Mutating a nanobody against a bacterial GNAT family N-acetyltransferase

The target sequence: MDAQVTHQARPGGGLFCIEEGGKRVAEMTYRRLGESHILIDHTFVDPALRGRGVARQLLDAAVAWARASRTRVSASCSYVVTQFARDPSLRDVQA

The starting nanobody: QVQLQESGGGLVQAGGSLRLSCAASGSIISKYITTWYRQAPGKQREWVATMLIGGSASYASSVEGRFTLSRDNAKNTVYLQMNSLKPEDTAVYYCNLFRHRGDYWGQGTQVTVSS

The two are predicted to dock like this:
Amino acid sequence: MDAQVTHQARPGGGLFCIEEGGKRVAEMTYRRLGESHILIDHTFVDPALRGRGVARQLLDAAVAWARASRTRVSASCSYVVTQFARDPSLRDVQA
Amino acid sequence: QVQLQESGGGLVQAGGSLRLSCAASGSIISKYITTWYRQAPGKQREWVATMLIGGSASYASSVEGRFTLSRDNAKNTVYLQMNSLKPEDTAVYYCNLFRHRGDYWGQGTQVTVSS
């Protein structure tokens, strides 16, 4: 349970990822739609890691960062769209 | 099916102006969020400006006050008016249209600002 999520911010977007042995095994990417607004547009988890809550780990990191930076979040990838629909605790970051 | 053509780039002296165009075919541009990004050689792509579906616009702090988005629905085109250009605005500028799972990019147009 020690997979650590890394955030790589870029001027036009960024990503949250998990790497093992120098390989990226999970990532959630976003691009900027405004100074305080992002779109999460891609979620990938290595099939070998399915069922372990890894996608939620990525989302939780993204949401924590969005809250801390007063950023609103939109989603187009199916995982995050579903989580936003199902989990009222995420409403505060939704754009 | 949706295709974008950026145009209007070129070489201009610092302090000058250019107007970039993002013309769409295969769909109505006003159905999409339109975003301009730029990428200078050896640098990461950066966000420049966004026009939301309702027409409101926002800008990166580095360009606010100098760049203005507008849309011409009859020509199915979004424009980026770039005034008071600086050498650091030199980049390839890319237009993106986004709505739900529709995510379309143009090929980019080069802007070079000489001192």

The site covers the target's strand residues R31 to G34, H37, L39, D41 and A75, loop residues R10 to G12, E35 and S76, and helix residue V81. Every structure here is computed, and every outcome is a prediction drawn from a modeled interface, with nothing measured. Mutations always refer to the nanobody, numbered sequentially along its chain. Each mutant is compared with the parent, the best design up to that point.

What does F98I+H100L do? In CDR3, F98 rests against the target's L39 and S76, while H100 only grazes S76. The pair is predicted to be very helpful and becomes the parent. I98 keeps the same partners, and L100 reaches the target's S76 and V81. In the framework, W47 gains a hydrogen bond to the target's L33 backbone and Y37 loses one to R31. Leucine plausibly suits the nonpolar V81, though the credit cannot be divided.

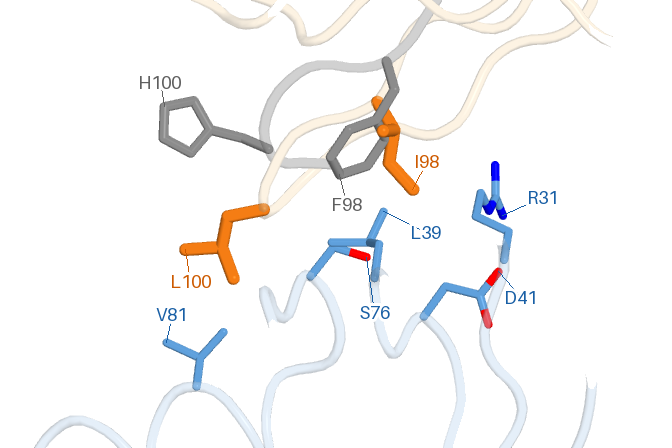
F98I+H100L near the target's R31, L39, D41, S76 and V81, with old side chains gray, new ones orange and target residues blue. Dashes in these pictures mark polar contacts in a single prediction; only those that persist from model to model count as bonds in the text.

How does I33L fare in CDR1, where I33 lies against the target's L33? It is predicted to be very harmful, and the parent stays. The mutant cannot be placed reliably on the target. Since the two side chains are isomers, shape may matter here more than hydrophobicity.

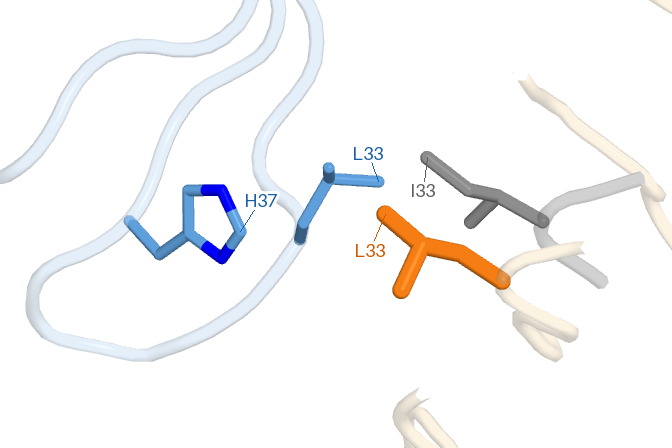
I33L beside the target's L33 and H37.

What about I33R+D103W? Besides the isoleucine touching the target's L33, this replaces CDR3's D103, which forms a salt bridge with the target's R31 but sits near the like-charged D41. The pair is predicted to be very harmful, leaving no dependable binding pose. Tryptophan cannot form the salt bridge and arginine brings charge to a nonpolar contact, so either could be responsible.

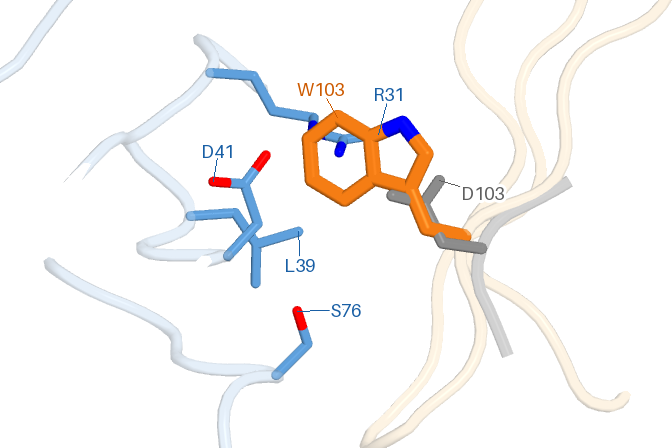
D103W, laid onto the parent's pose, near the target's R31, L39, D41 and S76.

And D103Y alone, which changes the same aspartate between the target's R31 and D41? This is predicted to be very harmful, again without a trustworthy pose. The attraction to R31 probably outweighs any repulsion from D41, although tyrosine's bulk may also count.

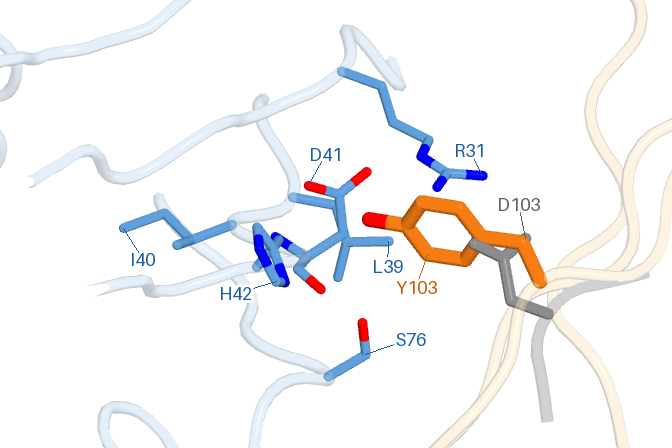
D103Y, laid onto the parent's pose, near the target's R31, L39, D41, H42 and S76.

What follows from I33H+A57T? I33 contacts the target's L33, whereas A57 in CDR2 has no lasting partner. The combination is predicted to be helpful and is carried forward. H33 still meets L33, and T57 stays clear of the target. The binder's I98 now also touches R31, while W47 loses its hydrogen bond to the L33 backbone. A compact, flat ring may fit well against the leucine, but these contacts do not clearly explain the gain.

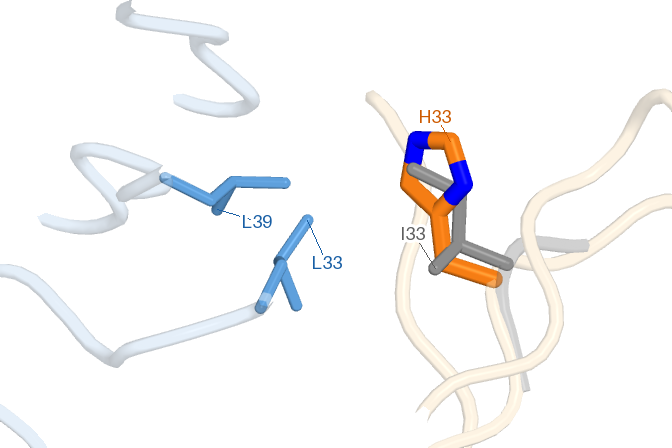
I33H beside the target's L33 and L39.

How does H33W+S58T compare? H33 leans on the target's L33, and S58 in CDR2 hydrogen-bonds to that residue's backbone. The mutant is predicted to be very harmful. W33 spreads across the target's L33, L39 and S74, but T58 only brushes L33 and G34, without the hydrogen bond, and I98 leaves R31. The larger ring or threonine's extra methyl may disturb the fit.

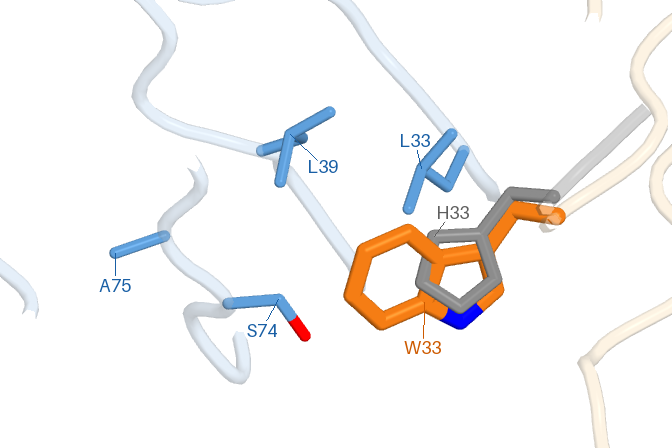
H33W near the target's L33, L39, S74 and A75.

What happens with T50I+I98H? T50 in CDR2 both touches the target's L33 and hydrogen-bonds to its backbone, and I98 nestles against R31, L39 and S76. Together the mutations are predicted to be very harmful, and no convincing complex emerges. Isoleucine lacks threonine's hydroxyl, and histidine puts a polar ring beside L39. Either might cause the loss.

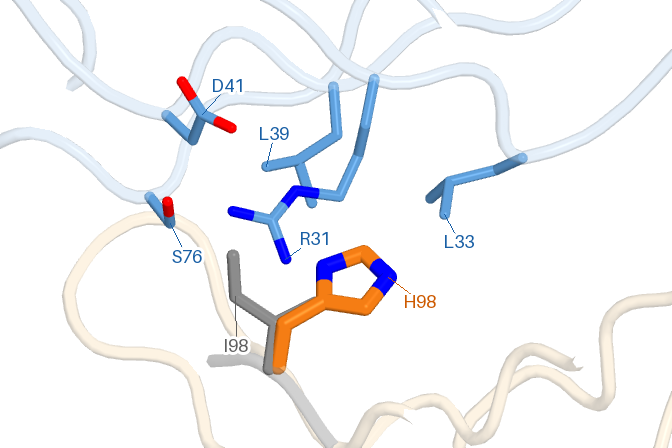
I98H, laid onto the parent's pose, near the target's R31, L33, L39, D41 and S76.

Consider T50M+Y59M, which replaces the threonine bonded to the target's L33 and a CDR2 tyrosine that skims E35. What is the effect? It is predicted to be very harmful, with the pose left uncertain. Both substitutions at position 50 remove the hydroxyl, suggesting that its hydrogen bond matters, though neither is tested alone.

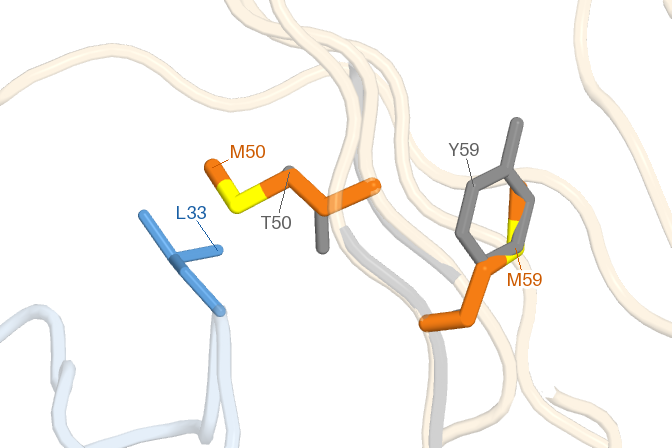
T50M+Y59M, laid onto the parent's pose, with the target's L33.

What does I98T+D103E bring? I98 touches the target's R31, L39 and S76, and D103 pairs with R31. This mutant is predicted to be very harmful and has no reliable placement, so keeping a negative charge does not guarantee the interface. Glutamate may be too long, or threonine may offer L39 too little nonpolar surface.

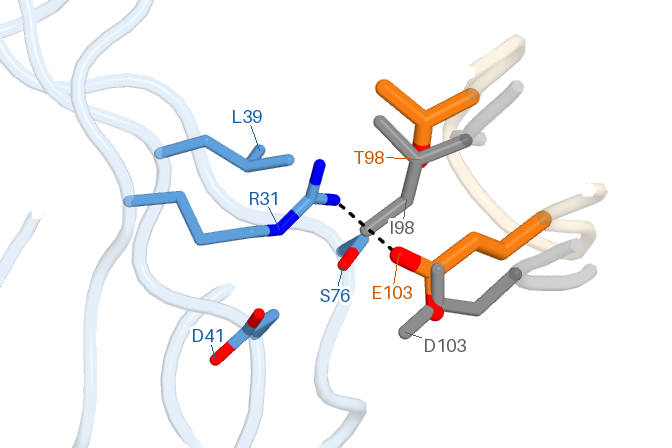
I98T+D103E near the target's R31, L39, D41 and S76.

How about L100F+D103N, with L100 resting on the target's V81 and D103 bridging to R31? These are predicted to be very harmful. F100 covers the target's S76, S78 and V81, but N103 hardly reaches R31. Asparagine is nearly aspartate's shape without its charge, so the missing salt bridge is the likely cause, although phenylalanine may contribute.

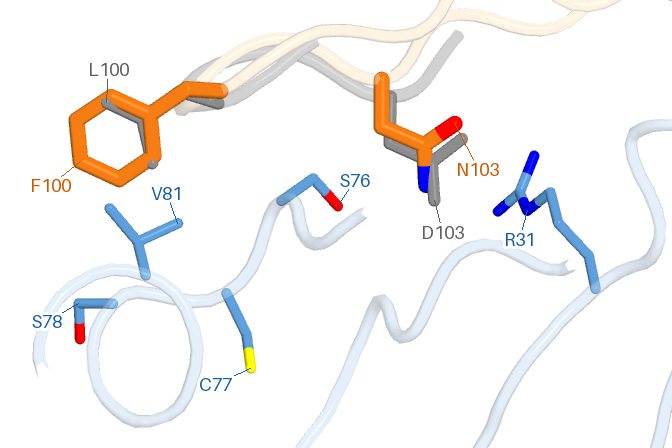
L100F+D103N near the target's R31, S76, C77, S78 and V81.

What comes of S58D+Y59V? S58 hydrogen-bonds to the target's L33 backbone, and Y59 lightly touches E35. The pair is predicted to be helpful, making it the new parent. D58 lies against the target's G34 and hydrogen-bonds to the E35 backbone, while V59 remains marginal. The binder's D103 also no longer sits close to D41. A carboxylate accepts hydrogen bonds well from backbone amides, which could explain the gain, but valine's share is unknown.

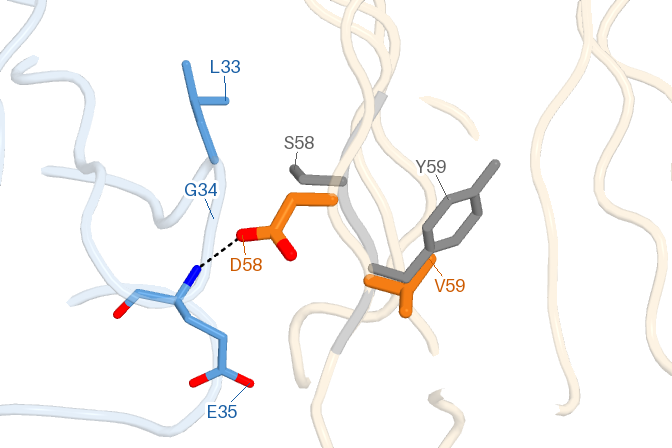
S58D+Y59V near the target's L33, G34 and E35.

Does V59N matter, given that V59 scarcely meets the target's E35? It is predicted to be harmful. N59 touches E35 just as faintly, and the binder's L100 even gains contact with V81, so the contacts do not account for the result. Valine may support the nanobody's own strand better than asparagine does.

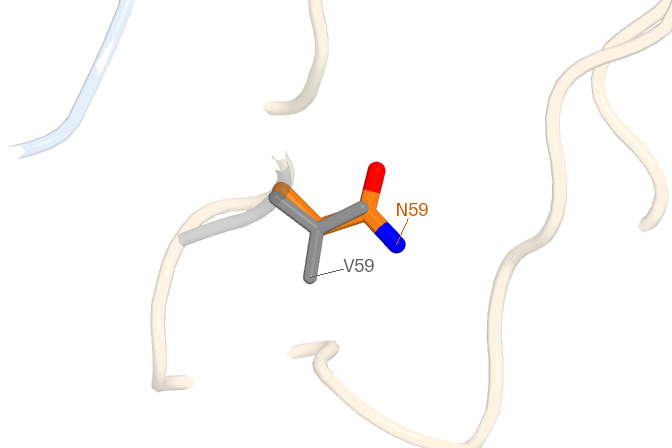
V59N, with no target residue near enough to draw.

What is the result of L52I+I98D? L52 in CDR2 lies against the target's L33 and H37, and I98 against R31, L39 and S76. The mutant is predicted to be very harmful, and its pose cannot be trusted. Aspartate would put a charge beside the target's L39 and near D41, while isoleucine's branching could spoil the fit at position 52.

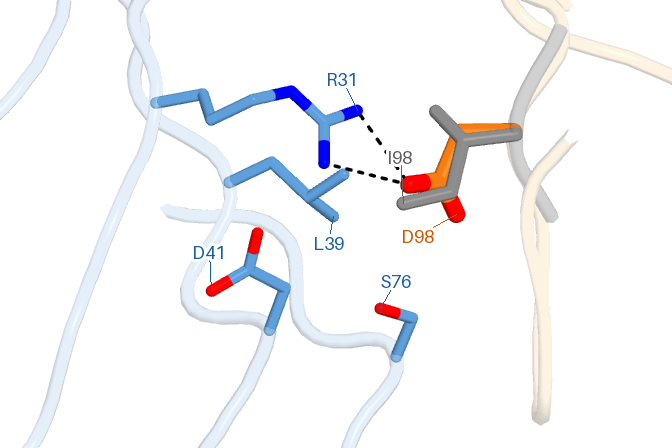
I98D near the target's R31, L39, D41 and S76.

What does R99N change, when R99 in CDR3 only grazes the target's S76? It is predicted to be helpful and joins the parent. N99 also just brushes S76, and I98 loses its contact with R31. No new contact explains the improvement, though a shorter, neutral residue might let the loop settle differently.

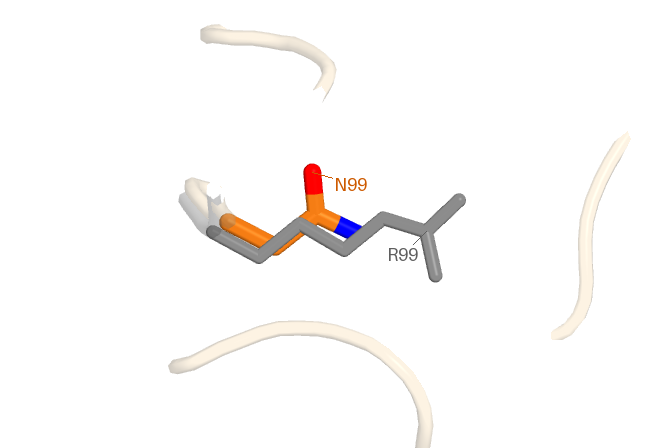
R99N, with no target residue close enough to show.

How does T35L+D58L turn out? T35, at the end of CDR1, lightly meets the target's R32 and L33, and D58 engages G34 and the E35 backbone. The pair is predicted to be very harmful. L35 presses on the target's R31 and L33, and I98 and L100 gain contacts with R31 and S76, respectively. However, L58 makes only glancing contacts, H33 leaves the target's L33, and E46 and W47 lose their links to P11. Added bulk may shift the nanobody while the hydrogen bond at position 58 is lost.

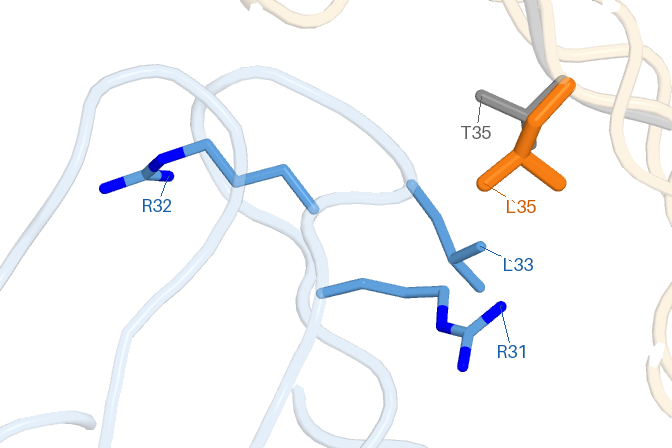
T35L beside the target's R31, R32 and L33.

What about I98E, replacing the isoleucine that rests on the target's L39 and S76? It is predicted to be harmful, and the parent stays. E98 keeps L39 but loses S76. The binder's Y37 and Q44 gain contacts with R31 and R10, respectively, while H33 leaves the target's L33. A carboxylate probably suits this partly nonpolar patch less well than isoleucine, consistent with the other polar replacements here.

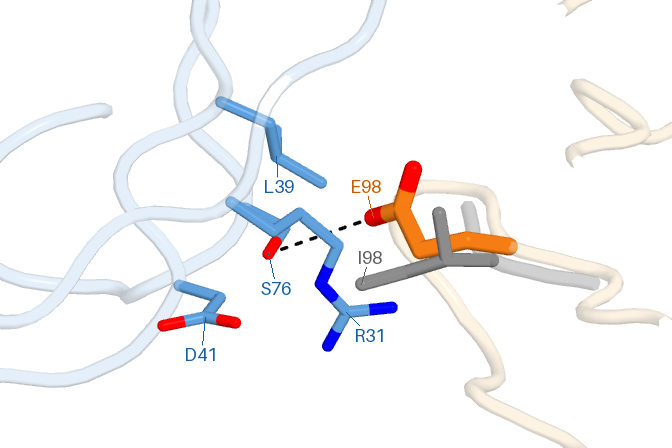
I98E near the target's R31, L39, D41 and S76.

The best design overall carries I33H+A57T+S58D+Y59V+F98I+R99N+H100L. It is predicted to bind far better than the start, with a confidently modeled interface.

Its sequence: QVQLQESGGGLVQAGGSLRLSCAASGSIISKYHTTWYRQAPGKQREWVATMLIGGSTDVASSVEGRFTLSRDNAKNTVYLQMNSLKPEDTAVYYCNLINLRGDYWGQGTQVTVSS

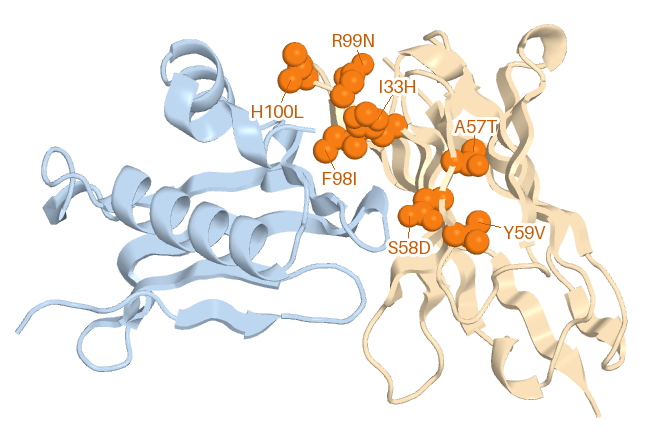
The final complex, with the target pale blue, the nanobody pale orange and side chains that differ from the start as orange spheres.

Against this target, the predictions favor aspartate at binder position 103, forming a salt bridge with R31, which the binder's N96 also hydrogen-bonds. They favor short polar side chains that bond to the target's backbone: T50 at L33 and D58 at E35. The best design also has a compact H33 against the target's L33, L52 against H37, and a nonpolar I98 against L39 and S76. At the margins, the predictions prefer valine to asparagine at 59 and asparagine to arginine at 99, with leucine retained at 100.

The framework carries much of the remaining modeled interface, though no mutant tests it. The binder's Y37 and Q44 to W47 meet the target's P11 and G12, Y37 bonds to the R32 backbone, W47 lies along R32 to E35, and S61 bonds to E35.

The predictions argue against leucine at binder position 33, tyrosine at 103 and glutamate at 98. Less directly, since those mutations come in pairs, they also discourage other replacements at 103, other polar residues at 98, losing the hydroxyl at 50, and extra bulk at 33, 35 or 58.